The starting design is a 63-residue minibinder that sits against zona pellucida sperm-binding protein 4-like from Chiloscyllium plagiosum. Every structure and binding effect here comes from computation, with no experiment behind it.

Target: VYTLPPPLAASEDGILRLELRIATDGSYSWWYRDSGYPIQRILQESVFVEVRVKDRTDPMIVLRLRDCWATPVPAPDHEVQWSLLVDGCPYEGDDYLTLLHPVGVSSGLQFPTHHKRFEVKTFVFLDGVSEQPLSGQVYLHCSAEVCSPSAQDDCTPRCGPRTRRSALLHEGTLVSAPGPVLLEVENS

Starting binder: SPRYLPVFGKDADKLMAVLQEAKAELERTGAESVIAEIEVAGRKFNLRVWFENGILRFVSKEQ

In silico complex, binder last:
């Protein structure tokens, strides 16, 4: 495009727009819409999460997840947080609650590096103080950034043997699911 | 004690068993709600369980 300057929205500068969405199953082919929340799951059932960059077309950028966490209420900065990913790596204090899924050329996506996927086994918080709000709701949040690979930084996380609990402050652009995961109880 | 307690792993299995039993009691008796008890991480909770629009709902409060 040589007749006009590039649109400012096409640069890596400006507001980073992210989406956190949940797939209906592990194929990541179908997605709950906003009206599909609350999403019902039984405990230990998987929730298939994707965070993606919106409205960017640069194939060279890589979405890098910083942290992902759960809260018992909608506020992402709530003082009670359970870590799911810490600096892009699964939190090891939760008995394998979170599993990373690579997104590559086999995904069929136009820009596979604009996506990060992970799977979380459903858990819930019990409230110790009041009977409001409803127990059995979990809200999902992530912070993320755009990374450009170089010789010094290949934009991949280095996951050690054990990850300590993260700080409550999360750097990067915040994104949250449109609504909660709600505990479902089946007949036994 | 923190207000919220996450439940996963073996505690999740226990919670599901308690909730399934409460659901069965609601279905058997037709009661408006059922009170159940659970201990997680050394803390004891009452659970009040009921159906709302066909969905099992519950709330918790530490004893």
């Amino acid at each position: 495009v040589y007749t006009l300057p590039p649109p400012l929205a096409a640069s890596e500068d400006g507001i980073l727009r992210l989406e956190l969405r949940i797939a209906t199953d592990g194929s990541y082919s179908w997605w709950y819409r906003d009206s599909g929340y609350p999403i019902q799951r039984i405990l230990q059932e998987s929730v298939f999460v994707e965070v993606r960059v919106k409205d960017r077309t640069d194939p060279m950028i890589v979405l890098r997840l910083r942290d992902c966490w759960a809260t018992p209420v909608p506020a992402p900065d709530h003082e009670v947080q359970w870590s799911l990913l810490v600096d892009g790596c699964p939190y090891e204090g939760d008995d394998y609650l979170t599993l990373l899924h690579p997104v590559g050329v086999s995904s069929g996506l136009q820009f596979p590096t604009h996506h990060k996927r992970f799977e979380v086994k459903t858990f819930v918080f019990l409230d110790g103080v009041s009977e409001q709000p409803l127990s059995g709701q979990v809200y999902l949040h992530c912070s993320a950034e755009v990374c450009s690979p170089s010789a010094q930084d290949d934009c991949t996380p280095r996951c050690g043997p054990r990850t300590r609990r993260s700080a409550l402050l999360h750097e990067g652009t915040l994104v949250s699911a449109p609504g909660p995961v709600l505990l479902e109880v089946e007949n036994s | 004690s923190p207000r919220y307690l996450p439940v996963f792993g073996k505690d999740a299995d226990k919670l599901m068993a308690v909730l399934q039993e409460a659901k069965a009691e609601l279905e058997r008796t037709g009661a408006e709600s059922v009170i159940a008890e659970i201990e997680v991480a050394g803390r004891k909770f009452n659970l009040r369980v009921w159906f709302e629009n066909g969905i099992l709902r519950f709330v918790s409060k530490e004893q």

The binder's first strand pairs with the target's V124–D127 strand through backbone hydrogen bonds. Its helix lies against target L43, Q44 and V185, while its fourth strand runs beside the target's G128–S135 loop. Each design below is built on and compared with the best so far, which I call the template.

## Design 1: Y4W/M16Q

The predicted effect of Y4W/M16Q on binding is positive. On the first strand, W4 keeps the tyrosine's contacts with target P72, V80, F125 and D127, trading H78 for L126. In the helix, Q16 only grazes target I42 and L43, where methionine packed, and binder Q20 takes over the contact with target V185. The larger indole may suit its mostly nonpolar patch, but neither mutation is tested alone. Both enter the template.

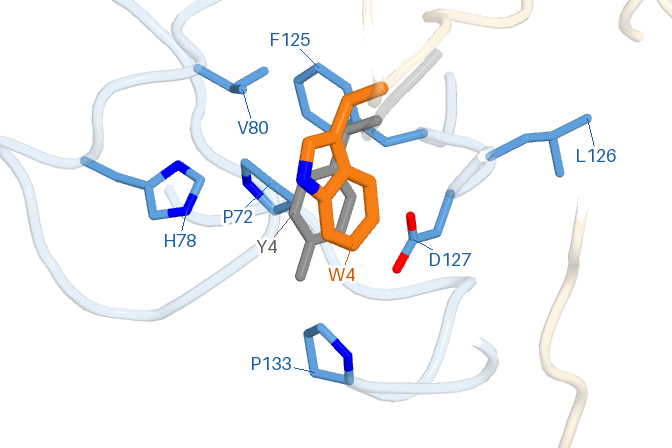
Y4W near target P72, V80 and F125, with the old side chain gray, the new one orange and target residues blue. These views use one predicted model apiece and draw its polar contacts as dashes; the text follows the consensus of the predictions, so the two can differ.

## Design 2: R3K/L5F/S60H

Carrying R3K/L5F/S60H, the binder is predicted to interact far more weakly than the template. K3 loses arginine's salt bridge to target D127. On the fourth strand, H60 gives up serine's packing against target L126 and its hydrogen bond to the D127 backbone. F5 adds contacts with target L126 and G128, but these apparently cannot make up for the lost polar anchors.

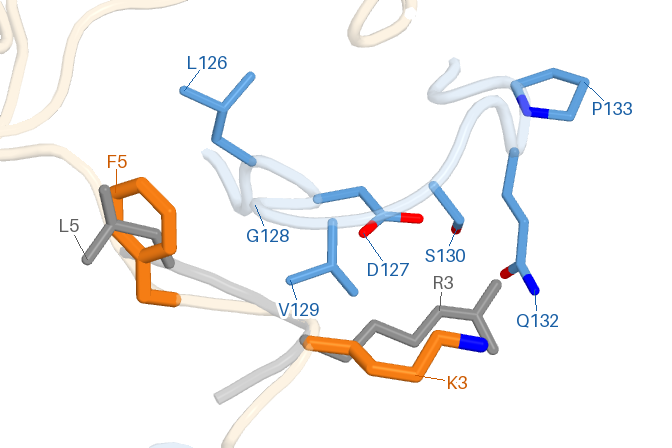
R3K and L5F beside target L126, D127, G128 and V129.

## Design 3: A12F/L15Y/F58Y

A12F/L15Y/F58Y is likely a major setback for predicted binding. Both helix positions leave target L43, with F12 reaching target T122, F123 and L183, and Y15 reaching V124 and L126. Y58 loses phenylalanine's packing, and its backbone hydrogen bond moves from target S135 to L134. This suggests that the combined bulk shifts how the binder sits.

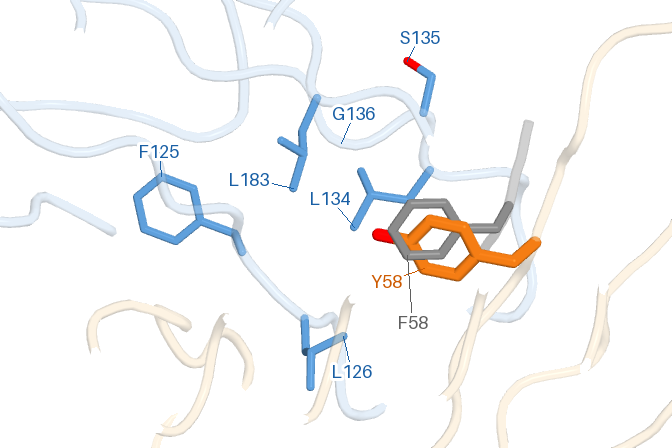
F58Y near target L134, S135 and L183.

## Design 4: F8P/E32K/E62D

Compared with the template, F8P/E32K/E62D produces tighter predicted binding. In the loop before the helix, P8 keeps the contact with target W82 and swaps D94 for F123. Binder A12 eases off the target, but K10 now meets target D95, and D13 hydrogen-bonds to target Q44 and Y96. Proline's rigidity may help position the start of the helix.

Binder position 32 has no lasting contact either way, and D62 holds target G128 just as glutamate did. The contacts point toward proline without isolating it, and all three mutations join the template.

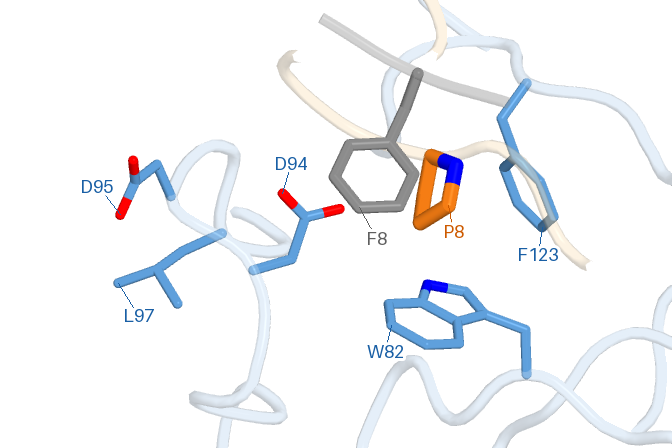
F8P beside target W82, D94 and F123.

## Design 5: P8S/K10N/V59L

P8S/K10N/V59L renders the binder much less potent at binding in the prediction. S8 loses target W82 and F123, N10 loses target D95, and L59 no longer rests on target E131 and Q132. The bond from binder D13 to target Y96 also disappears. A floppier loop and the removal of a positive charge beside an aspartate could both contribute.

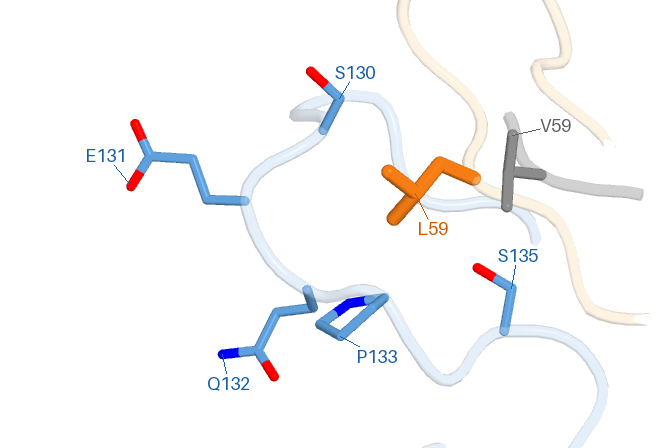
V59L beside target E131, Q132 and P133.

## Design 6: G9A/R43A

Let's talk about G9A/R43A. It is predicted to hurt binding badly, and no reliable pose emerges. In the template, the backbone of binder G9 hydrogen-bonds to target Q44, while binder R43 only brushes target G128. Glycine may permit a turn that alanine disfavors, though that remains a guess.

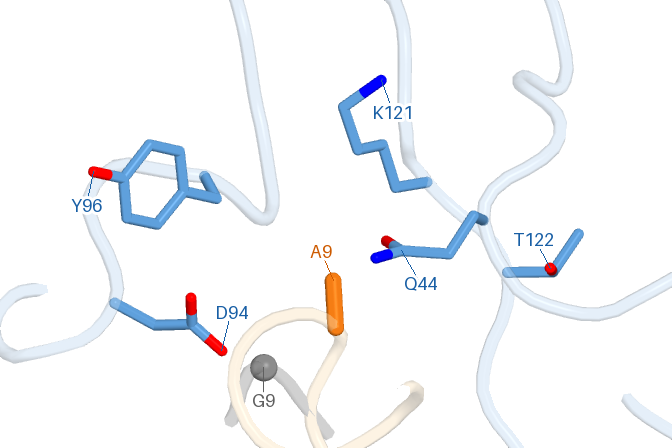
G9A near target Q44 and Y96.

## Design 7: P8G/V59S/D62E

The computed effect of P8G/V59S/D62E on binding is strongly negative. G8 leaves target W82 and scarcely reaches F123, S59 keeps target E131 but drops Q132, and E62 still holds target G128. Binder K10 and D13 lose target D95 and Y96, as in design 5, which fits the idea that proline organizes the neighboring helix.

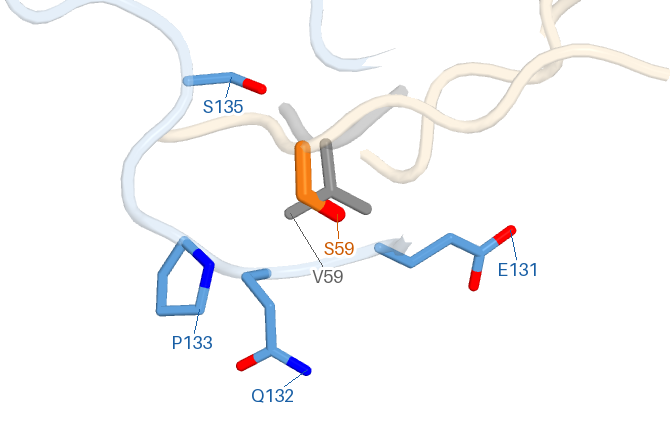
V59S beside target E131 and Q132.

## Design 8: L19M/F45E

With L19M/F45E, the binder is expected to form a far weaker interaction than the template, and its placement is uncertain. Helix residue L19 normally lies on target V185, and third-strand F45 covers target L126 and G128. Methionine stays hydrophobic, so I suspect the charged glutamate beside a leucine more.

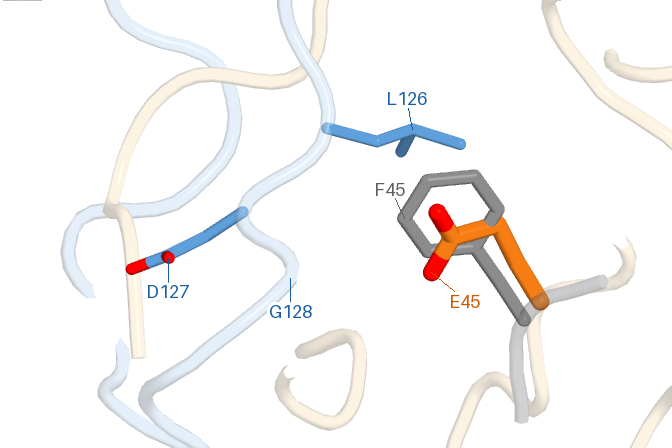
F45E laid onto the template's pose, near target L126, D127 and G128.

## Design 9: A12M/V59A/D62E

A12M/V59A/D62E is likely a setback for predicted binding. Where alanine just skimmed target L43 and Q44, M12 presses against both, plus Y96 and F123. However, binder G9 and D13 lose their hydrogen bonds to target Q44 and Y96, respectively. A59 drops target Q132, while E62 retains target G128. The G9 bond also vanishes in design 3, so bulk at binder position 12 may disturb this loop.

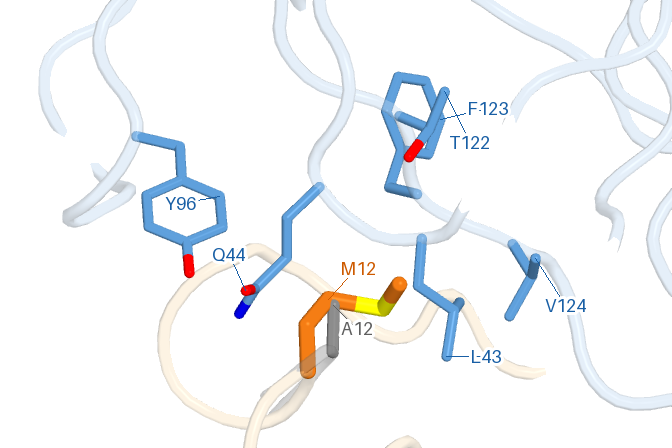
A12M among target L43, Q44, Y96 and F123.

## Design 10: L5Y/K10I/Q20N

Relative to the template, L5Y/K10I/Q20N produces much looser modelled binding, with no trustworthy pose to inspect. In the template, L5 pairs with target L126 through its backbone, K10 meets target D95, and Q20 grazes target V185 and E186. Isoleucine removes a charge suited to that aspartate, but the cause is unresolved.

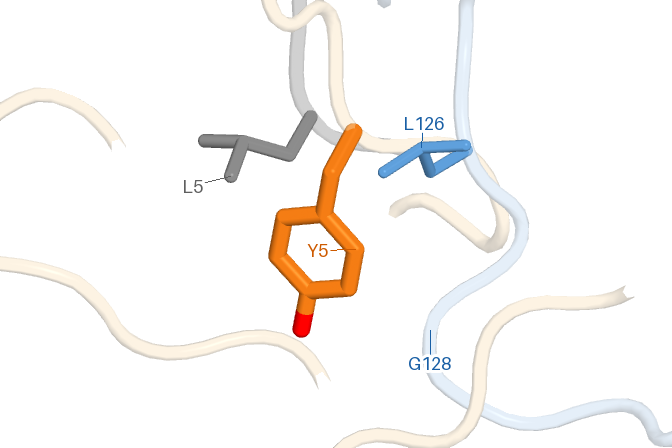
L5Y beside target L126 and G128.

## Design 11: L15F/K61Y

L15F/K61Y is predicted to render the binder far less potent at binding. F15 keeps target L43 and adds V124 and L126. Y61 retains the backbone bond to target D127 but moves from E131 to S130. The contacts don't readily explain so large a drop. An aromatic at binder position 15 may crowd the interface, here and in design 3, or lysine may suit the acidic neighbor better.

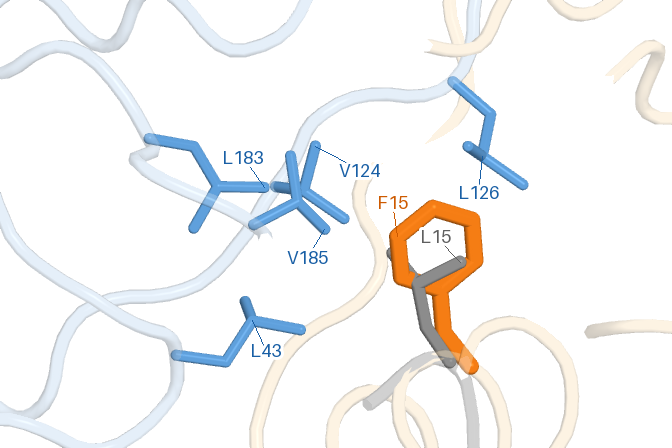
L15F near target L43, V124 and L126.

## Design 12: K23E/D62T

Let's take K23E/D62T. It is expected to hurt binding severely, and the binder cannot be placed with confidence. In the template, helix residue K23 rests on target N187, and D62 pairs with the backbone of target G128. Repulsion between the new glutamate and target E186 is one possible cause.

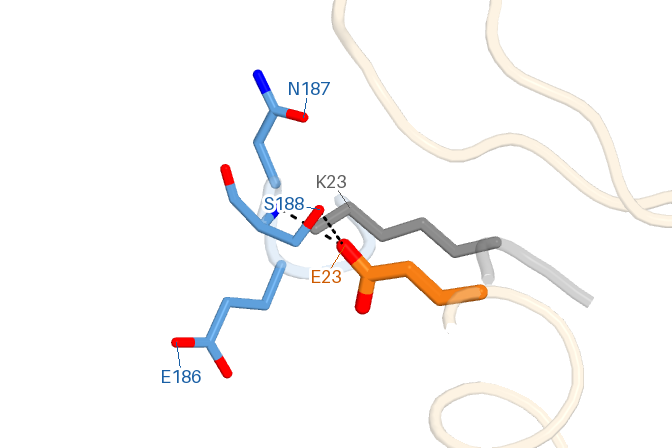
K23E near target E186, N187 and S188.

## Design 13: V7F/S60Y

The effect of V7F/S60Y on predicted binding is sharply negative, leaving no dependable pose. Both original residues touch target L126, with V7 also hydrogen-bonding to the backbone of target V124 and S60 to that of D127. Rings may not fit where the chains run so close, which would also agree with S60H in design 2.

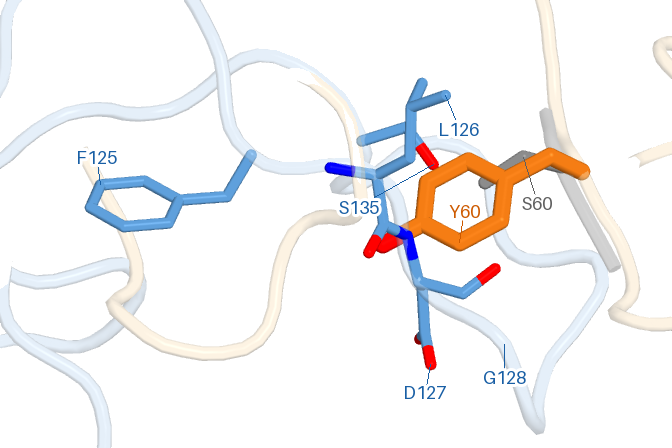
S60Y laid onto the template's pose, near target L126, D127 and S135.

## Design 14: L56Y/R57Y

Carrying L56Y/R57Y, the binder forms a much weaker computed interaction than the template. Y56 still sits on target V185, and position 57 exchanges glancing contacts with target L182 and L183 for one with P133. Further along, binder F58 loses target L126, and K61 loses its backbone bond to target D127. The tyrosines may be pushing the fourth strand out of place.

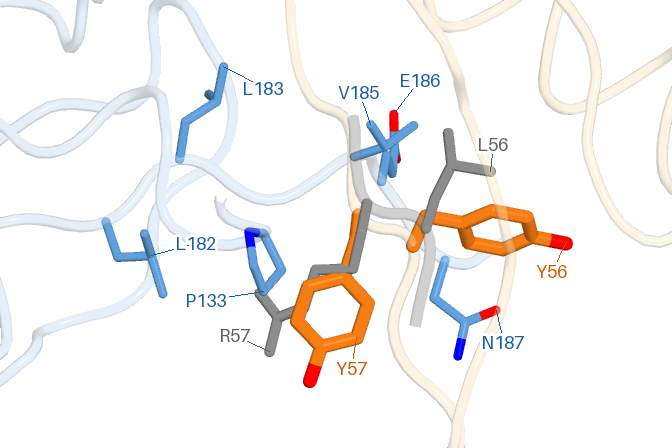
L56Y and R57Y near target P133, L183 and V185.

## Design 15: R3S/W4Y/K23L

R3S/W4Y/K23L is likely a large setback for modelled binding. S3 replaces the salt bridge to target D127 with a hydrogen bond, Y4 regains target H78 but loses L126, and L23 stays on target N187. Binder K61 again loses its backbone bond. As in design 2, a poorer hold on target D127 is a plausible reason.

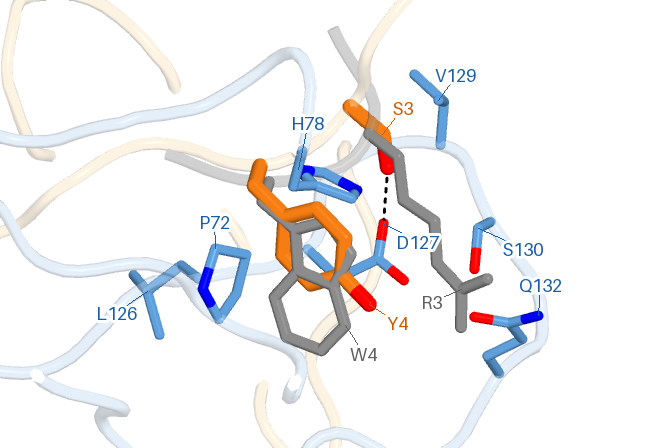
W4Y and R3S near target P72, H78, L126 and D127.

## Design 16: L19E/F51D

Against the template, L19E/F51D produces far looser predicted binding and no credible pose. Glutamate replaces the leucine covering target V185, a poor chemical match. Third-strand F51 hardly reaches target N187, so an aspartate there may instead unsettle the binder's own fold.

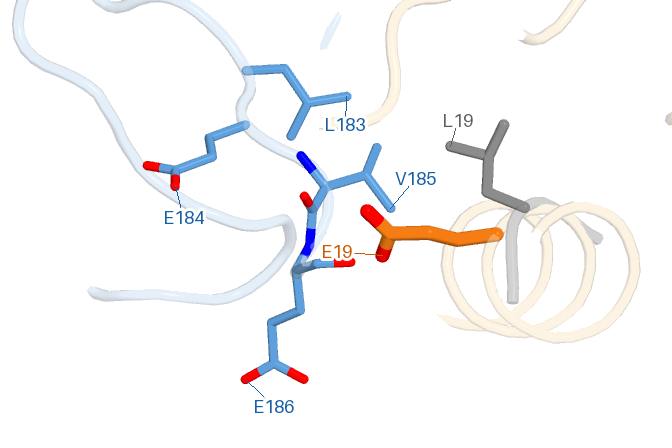
L19E laid onto the template's pose, near target L183, E184 and V185.

## What the predictions favor

The best overall is design 4, which carries Y4W/F8P/M16Q/E32K/E62D and is predicted to bind far better than the start, in a confidently modelled pose.

Final binder: SPRWLPVPGKDADKLQAVLQEAKAELERTGAKSVIAEIEVAGRKFNLRVWFENGILRFVSKDQ

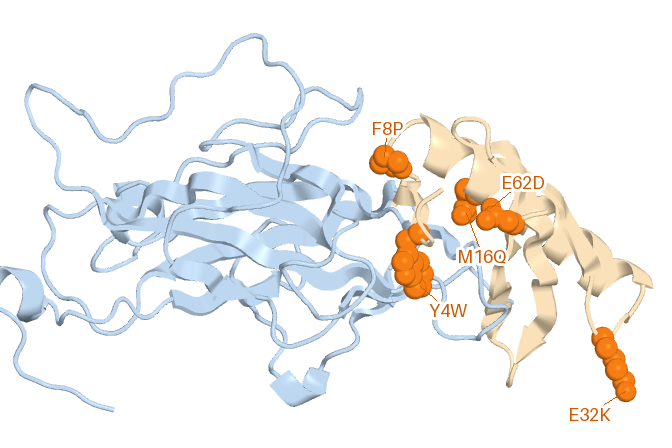
The whole final complex, with the target pale blue, the binder pale orange and the side chains that differ from the start as orange spheres.

The predictions favor a binder that grips the target's V124–G128 stretch with backbone hydrogen bonds from binder positions 3, 5, 7, 61 and 62. Around these, they favor arginine at 3 for target D127, tryptophan at 4 for the nonpolar patch, valines at 7 and 59, and a small hydrogen-bonding serine at 60. Binder P8 and G9 lead into K10 and D13, which supply polar partners for target D95, Q44 and Y96. Binder L15, L19, F45, L56 and F58 provide hydrophobic cover for target L43, L126, L183 and V185.

They disfavor extra bulk at binder positions 7, 12, 15 and 60, tyrosines at 56–58, serine or glycine at 8, and acids at 19, 23, 45 or 51. Because the mutations always come in groups, each preference is an inference. Across these designs, added packing does not appear to pay when it costs the existing hydrogen bonds.